# Fitting a nanobody to an OmpA-like domain

How does a binder cover exposed hydrophobic side chains while satisfying the charges and backbone groups around them? This site, on an OmpA-like domain-containing protein from Rhodocyclales, presents all three across its helices, strands and loops.

Target: MGPQPDAIIKLNPGSDRLTREMEARLAAIAARAREDARVMLRLESYVPDGGSPSLNLLRAEQSLQLIKKRLVDLEVSPRRIVLAPFGEEYATARDERRYWVEIYLIKPRL

Starting nanobody: QVQLQESGGGLVQAGGSLRLSCAASGNIFEIYVMGWYRQAPGKEREFVAAIGRRGRTKYADSVKGRFTISRDNAKNTVYLQMNSLKPEDTAVYYCASIGNGYWGQGTQVTVSS

Modelled complex:
């Protein structure tokens, strides 16, 4: 419900390897998702305002696909995962957030 | 599970304006990042504009200042207002859910000189 993500996964630039801490966060969020089949996972990545918008969106999508693949490996159905390569809550000029993937657990309106 | 349908394309003289609409079906439209892409004959499809669920926007440099993307989540609709059109804007314009693989069928925009 609140504006905060349910998990933040920090990526390493140019690598598809996650730290052990980030893998543990993914496992925990996946377990929460499996406990309630109604839950959707919205994966957001930060897209900075500067530079090439198309390249920034591509990089954001690549980061989200990496995390989606890991969640699917953890048995979260791909139909429950929505990619949002355009995060809005952190519209700052800080470059470090371009390596963050935020995960929100949401229920569709009934 | 989202179906997208564009409308509003057509023929217009250079300097003119058009407004494209993209109607979406589906029960969670508001959580998607929506956007417009375009493809001219013989060219690769290129990014035009994107809008997040709360209205943050991004534009390709070639359209910045001339095009405006907006959304109405209550109507499940995304718009592209295109002003000061140039012959170079001639293309098929596609609505998309960015990152999730849902695309409209495209609507032709032709800008005559």
């Amino acid at each position: 419900m609140g504006p905060q993500p349910d998990a933040i996964i920090k990526l390493n630039p140019g690598s598809d390897r996650l730290t052990r801490e980030m893998e543990a966060r993914l496992a925990a969020i996946a377990a929460r998702a499996r406990e309630d089949a109604r839950v959707m996972l919205r994966l957001e990545s930060y897209v900075p305002d500067g530079g090439s918008p198309s390249l920034n969106l591509l990089r954001a999508e690549q980061s989200l696909q990496l995390i989606k693949k890991r969640l699917v490996d953890l048995e979260v159905s791909p139909r429950r995962i929505v990619l949002a390569p355009f995060g809005e809550e952190y519209a700052t000029a800080r470059d470090e957030r371009r390596y963050w993937v935020e995960i929100y657990l949401i229920k569709p309106r009934l | 599970q989202v179906q997208l349908q564009e409308s509003g394309g057509g023929l217009v003289q250079a300097g003119g304006s058009l407004r494209l609409s993209c109607a979406a079906s589906g029960n969670i439209f508001e959580i998607y990042v929506m956007g417009w892409y375009r493809q001219a004959p013989g060219k690769e499809r290129e990014f035009v504009a994107a809008i997040g669920r709360r209205g943050r926007t991004k534009y390709a440099d070639s359209v910045k200042g001339r095009f405006t993307i907006s959304r109405d989540n209550a109507k499940n609709t995304v718009y592209l207002q295109m002003n000061s059109l140039k012959p170079e804007d001639t293309a098929v314009y596609y609505c998309a859910s960015i990152g999730n693989g849902y695309w409209g069928q495209g609507t032709q925009v032709t800008v005559s000189s």

All structures and binding changes here are computed, and none has been measured. Numbering runs sequentially along each chain, without an antibody scheme. Each mutant is built on the best binder so far, the incumbent, and its mutations carry forward only if it takes that place.

## A50V

Binder Ala50, in CDR2, grazes target Leu57 and Phe86. With A50V, predicted binding rises, and the mutant becomes the incumbent. Valine packs against both residues, probably filling hydrophobic space that alanine leaves open.

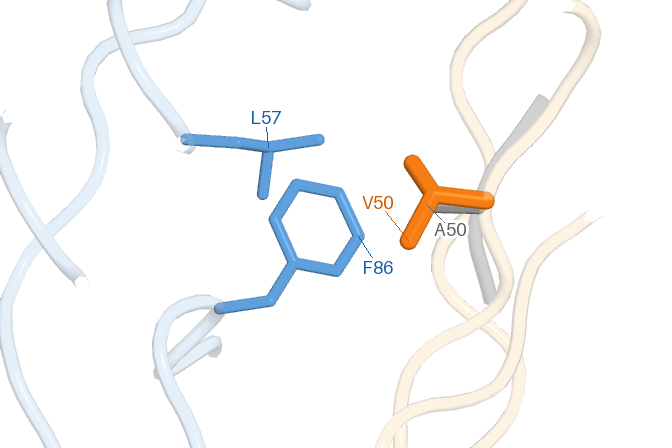
A50V beside target Leu57 and Phe86, with the old side chain gray, the new one orange and target residues blue. These views use one predicted model apiece and draw its polar contacts as dashes; the description keeps to bonds found in a majority of the models.

## G52D/R53K

In CDR2, Gly52 brushes target Phe86 and Glu88, while Arg53 lies against target Arg42 and forms a salt bridge with Glu44. Against the incumbent, modelled binding is judged far worse. The pose shifts, with Asp52 meeting Phe86 and Lys53 finding no lasting partner. Losing the bridge or placing an acid near Glu88 could be responsible.

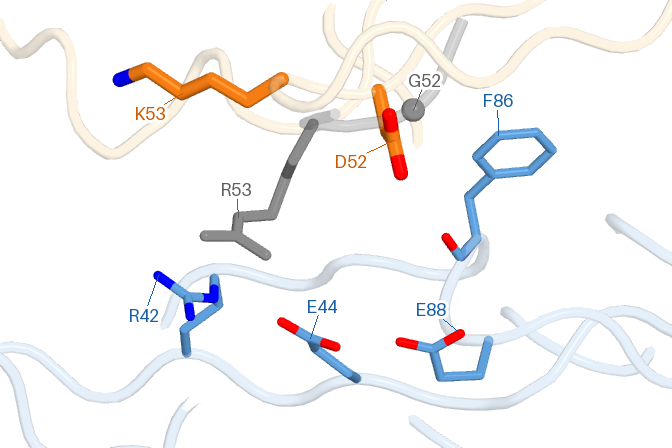
G52D/R53K with target Arg42, Glu44, Phe86 and Glu88.

## Y59H/G99P

Tyr59 in CDR2 just reaches target Pro53, and the backbone of Gly99 in CDR3 hydrogen-bonds to target Gln65. The predicted effect is a sharp reduction in binding, and no reliable pose emerges. Proline restricts the backbone and lacks an amide hydrogen, which may disrupt CDR3, although His59 could contribute.

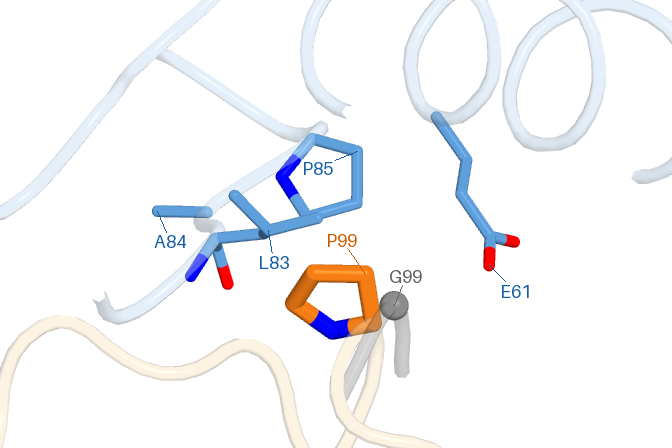
G99P laid onto the earlier pose, with target Glu61, Leu83, Ala84 and Pro85.

## I98F

Ile98 in CDR3 lightly contacts target Leu57, Leu83 and Pro85. The mutant is predicted to be a weaker binder than the incumbent. Phenylalanine packs against Leu57 and Pro85, but CDR1 trades contacts, with binder Ile28 leaving target Met40 and Pro108. Accommodating the ring may disturb the fit elsewhere.

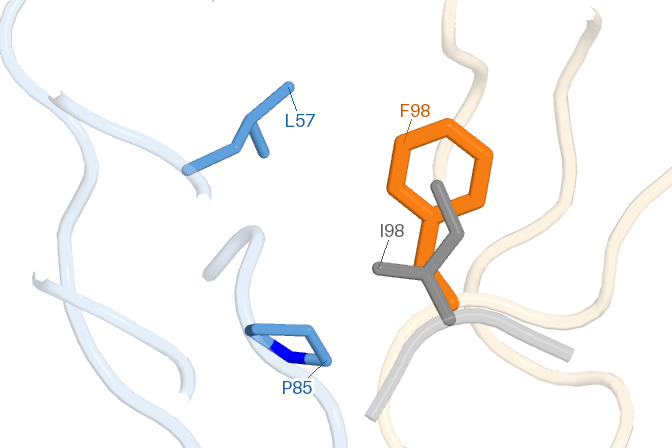
I98F with target Leu57 and Pro85.

## V50E

Binder Val50 rests against target Leu57 and Phe86. After V50E, computed binding moves steeply downward, and the binder cannot be placed with confidence. Burying a carboxylate against these nonpolar side chains would probably strip away its water without compensation.

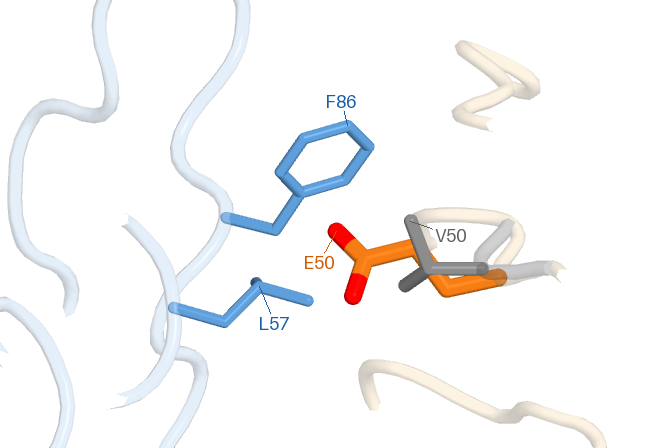
V50E laid onto the earlier pose, with target Leu57 and Phe86.

## G52K/R56Q

Binder Gly52 borders target Phe86 and Glu88. Arg56, also in CDR2, packs against both, forms a salt bridge with target Asp49 and hydrogen-bonds to Val47 and Glu88. Predicted binding drops heavily, leaving no dependable pose. Glutamine cannot keep the salt bridge, and lysine may be a poor neighbor for Phe86, but their effects cannot be separated.

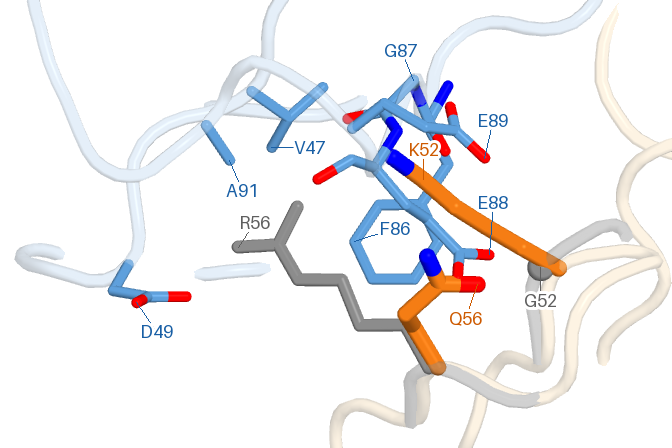
G52K/R56Q laid onto the earlier pose, near target Val47, Asp49, Phe86 and Glu88.

## K58G/N100D

Lys58 in CDR2 hydrogen-bonds to the backbone of target Asp49 and lies against Pro53 and Phe86. Asn100 in CDR3 hydrogen-bonds to the backbone of target Leu83. Modelled binding is judged much worse than the incumbent's. The binder shifts, and both new residues make only glancing contacts, suggesting that one or both of the old side chains help anchor it.

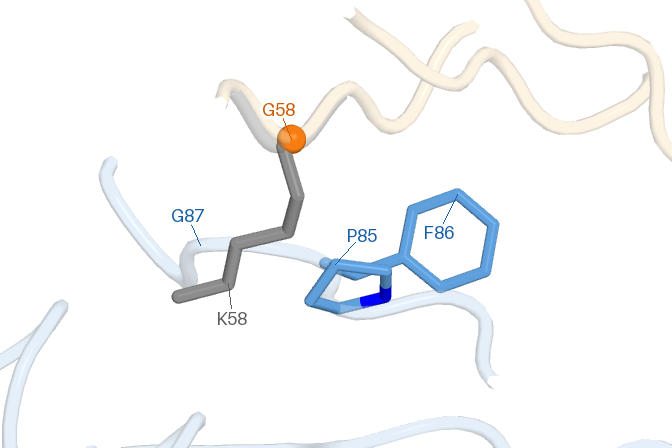
K58G, with the old binder laid onto the new pose, near target Pro85, Phe86 and Gly87.

## Y32F/K58R

Tyr32 in CDR1 rests on target Val82, while binder Lys58 meets target Asp49, Pro53 and Phe86. The pair improves predicted binding, giving a new incumbent. Phe32 keeps the Val82 contact, and Arg58 retains lysine's partners while adding a hydrogen bond to the backbone of target Pro48. Its broad guanidinium group may suit this loop's carbonyls, though neither mutation is tested alone.

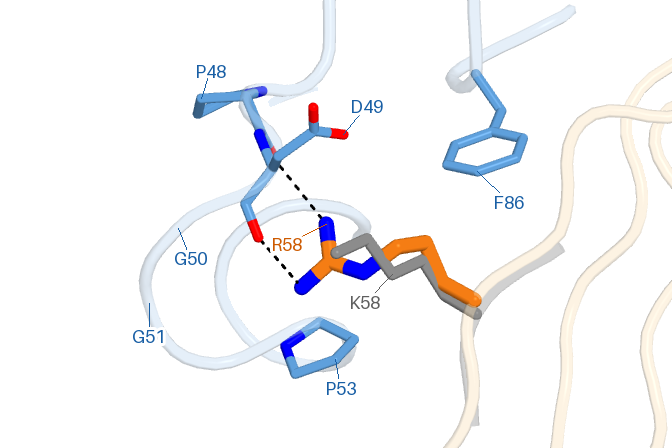
K58R near target Pro48, Asp49, Pro53 and Phe86.

## R56M/G99S

Binder Arg56 pairs with target Asp49 and hydrogen-bonds to the backbone of Val47 and Gly87, while binder Gly99 bonds to target Gln65. This mutant is expected to be a far weaker binder, and its placement is uncertain. Methionine cannot reproduce arginine's polar interactions, and serine may disfavor a backbone shape available to glycine.

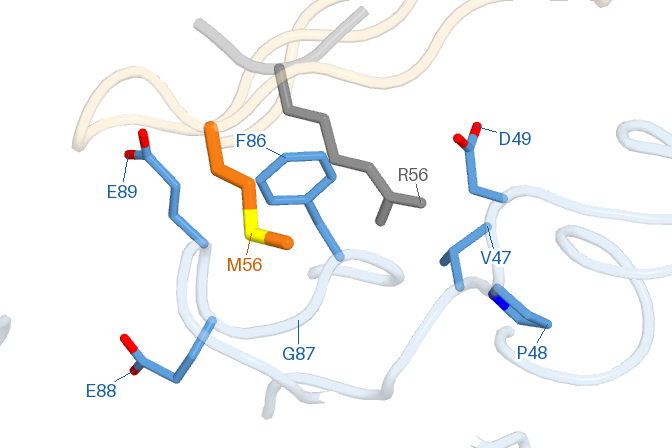
R56M near target Val47, Asp49, Phe86 and Gly87.

## R54G/R58Y

Arg54 in CDR2 meets target Glu88 through packing and a backbone hydrogen bond, and binder Arg58 bonds to target Pro48 and Asp49. Computed binding moves downward. Gly54 keeps the hydrogen bond but loses the packing, while Tyr58 bonds to target Gly50 and Asn56 instead. The new contacts apparently do not make up for those lost.

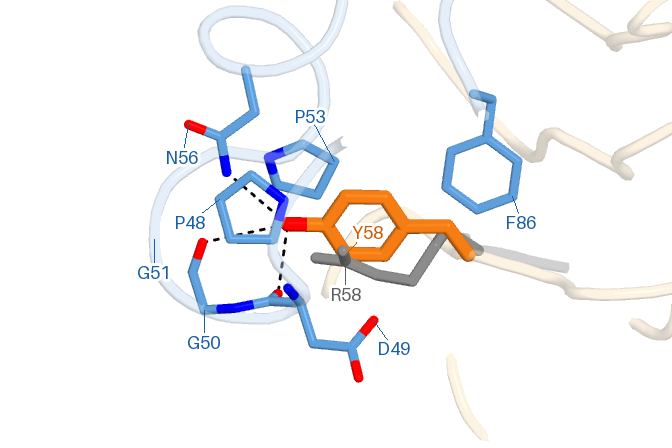
R58Y near target Pro48, Asp49, Gly50 and Asn56.

## I51K/G99S

Ile51 in CDR2 skims target Phe86, and binder Gly99 bonds to target Gln65. Predicted binding falls sharply, with no trustworthy pose to inspect. Serine is again a suspect, but replacing a hydrophobic residue with lysine could also unsettle CDR2.

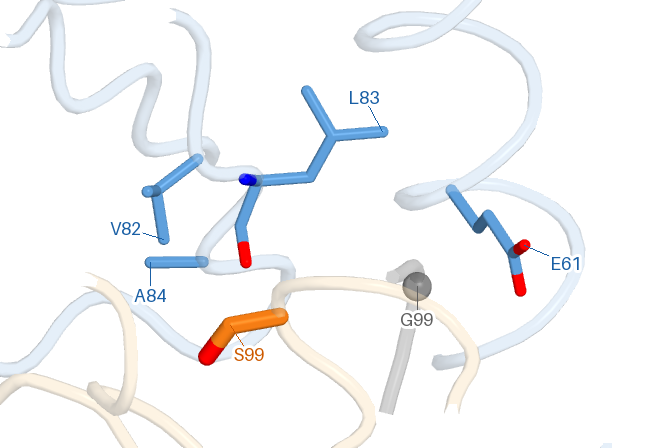
G99S laid onto the earlier pose, with target Glu61, Val82, Leu83 and Ala84.

## G26D/G52Y

Gly26 in CDR1 has no persistent target partner, and binder Gly52 grazes target Phe86 and Glu88. Modelled binding is judged far worse. Asp26 stays unengaged, while Tyr52 reaches target Leu57, Phe86 and Glu89. Binder Val33 and Val50 lose Phe86. The rigid ring may fit awkwardly, but these contacts alone do not explain so large a loss.

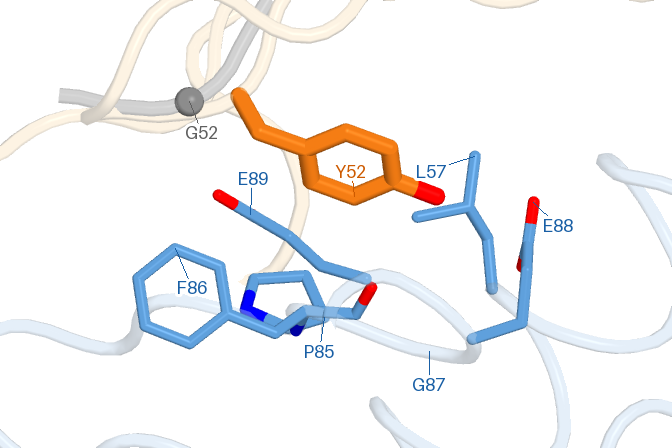
G52Y near target Leu57, Phe86, Glu88 and Glu89.

## E30D/R56K

Glu30 in CDR1 forms a salt bridge with target Arg109, as binder Arg56 does with target Asp49. The pair does essentially nothing to predicted binding, so the incumbent stays. Both bridges survive, although Lys56 lacks the hydrogen bonds to target Val47 and Gly87. Preserving charge may be enough here.

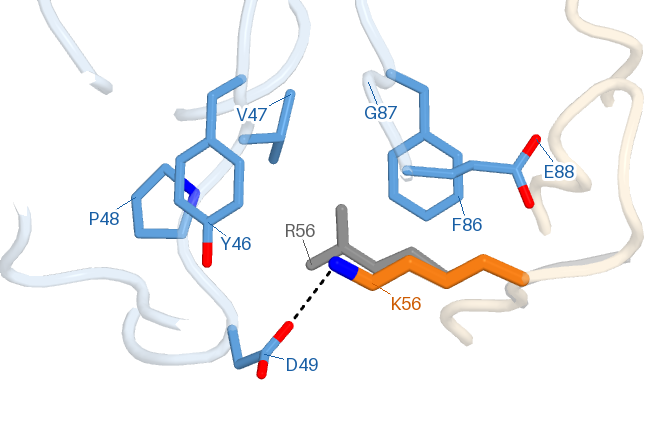
R56K near target Val47, Asp49, Phe86 and Glu88.

## R58Y/G99S

Binder Arg58 bonds to the target backbone at Pro48 and Asp49, and binder Gly99 to target Gln65. The mutant is predicted to bind far more weakly and has no well-defined pose. Tyr58 retains a pose in R54G/R58Y, whereas every mutant replacing Gly99 lacks a reliable one. That implicates serine without isolating it.

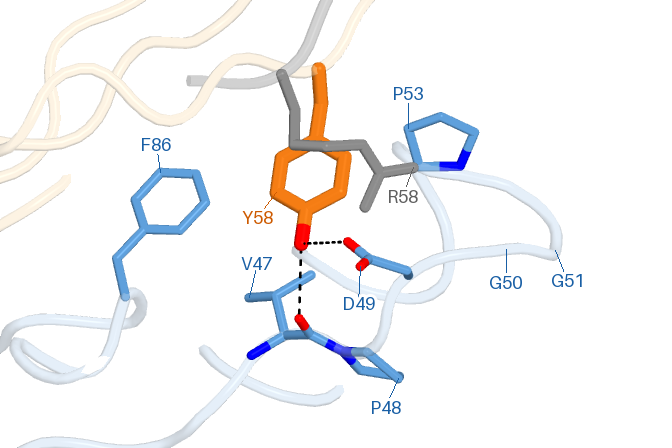
R58Y near target Val47, Pro48, Asp49 and Phe86.

## E30D/I98F

Binder Glu30 pairs with target Arg109, and binder Ile98 brushes target Leu57, Leu83 and Pro85. Relative to the incumbent, computed binding moves downward. Asp30 keeps the salt bridge, and Phe98 again presses against Leu57 and Pro85. The ring is the likelier cause, since I98F is also unfavorable alone.

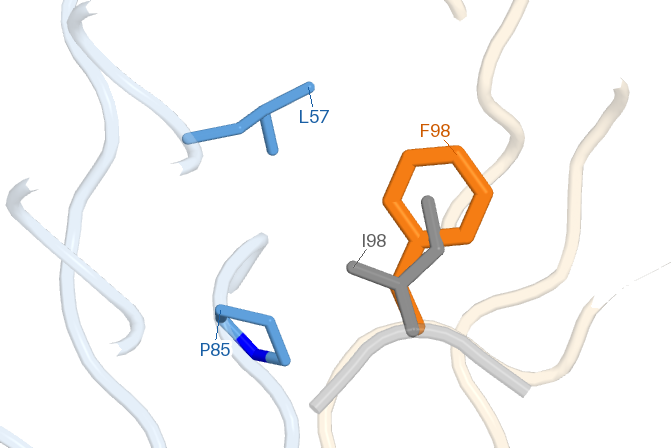
I98F beside target Leu57 and Pro85.

## I31Y/G52L

Ile31 in CDR1 lies against target Val82 and Ile106, while binder Gly52 just reaches target Phe86 and Glu88. Predicted binding rises, and this mutant becomes the incumbent. Tyr31 spans target Arg42, Ile106 and Pro108, and Leu52 covers Phe86. Binder Arg56 and Arg58 also gain target Tyr90.

These gains seem to outweigh losing binder Glu30's salt bridge and the Phe86 contacts of binder Val33 and Val50. Position 52 evidently has room for a side chain, perhaps preferring an aliphatic one to a charge or a ring.

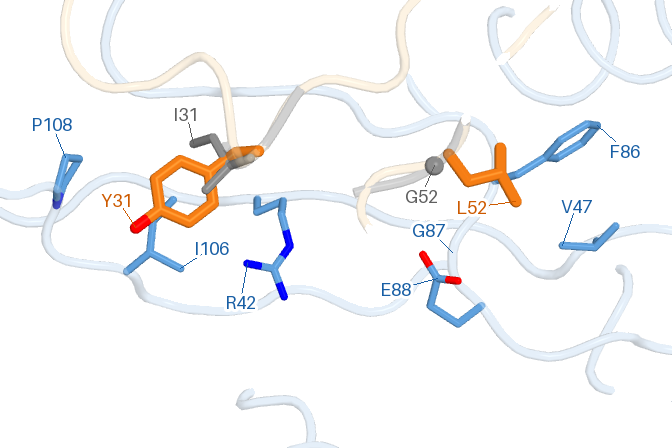
I31Y/G52L near target Arg42, Phe86, Ile106 and Pro108.

## Y31Q

Binder Tyr31 lies across target Arg42, Ile106 and Pro108. With Y31Q, modelled binding is judged far worse. Glutamine hydrogen-bonds to Arg42 and keeps Ile106 but loses Pro108, and some CDR2 packing disappears. This single mutation suggests that a hydrogen bond cannot replace the ring's broad surface.

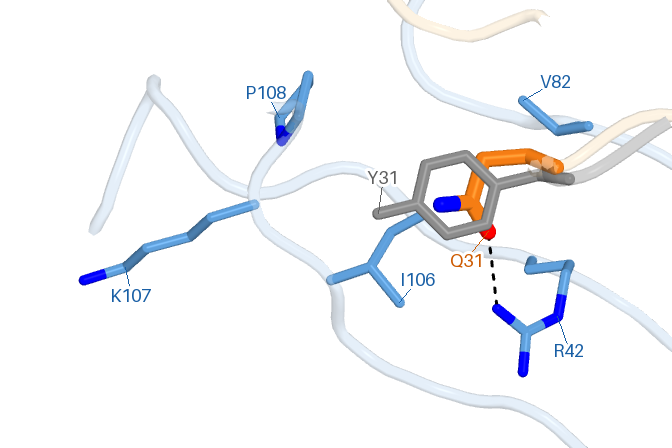
Y31Q near target Arg42, Ile106 and Pro108.

## What this target wants from a binder

The best design carries I31Y/Y32F/A50V/G52L/K58R. It has a confidently modelled interface and is predicted to bind far better than the starting nanobody.

Final sequence: QVQLQESGGGLVQAGGSLRLSCAASGNIFEYFVMGWYRQAPGKEREFVAVILRRGRTRYADSVKGRFTISRDNAKNTVYLQMNSLKPEDTAVYYCASIGNGYWGQGTQVTVSS

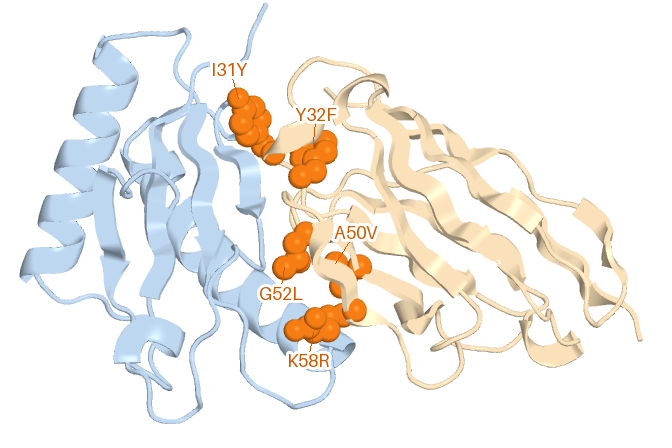
The final complex, with the target pale blue, the binder pale orange and side chains that differ from the start as orange spheres.

The predictions favor moderately sized aliphatic side chains at the hydrophobic patch: binder Val50 on target Leu57, Leu52 on Phe86, and Ile98 on Pro85. In CDR1, they favor an aromatic ring at position 31, spanning target Arg42, Ile106 and Pro108, with binder Phe32 on target Val82.

Around that packing, they favor keeping the binder's arginines at 53, 54 and 58, a positive charge at 56, and the hydrogen bonds of Gly99 and Asn100. These preferences, like those at 32 and 52, rest on paired mutations and are less certain.

They argue against an acid at binder position 50, glutamine at 31 and phenylalanine at 98, and more tentatively against a charge or tyrosine at 52 and against replacing Gly99.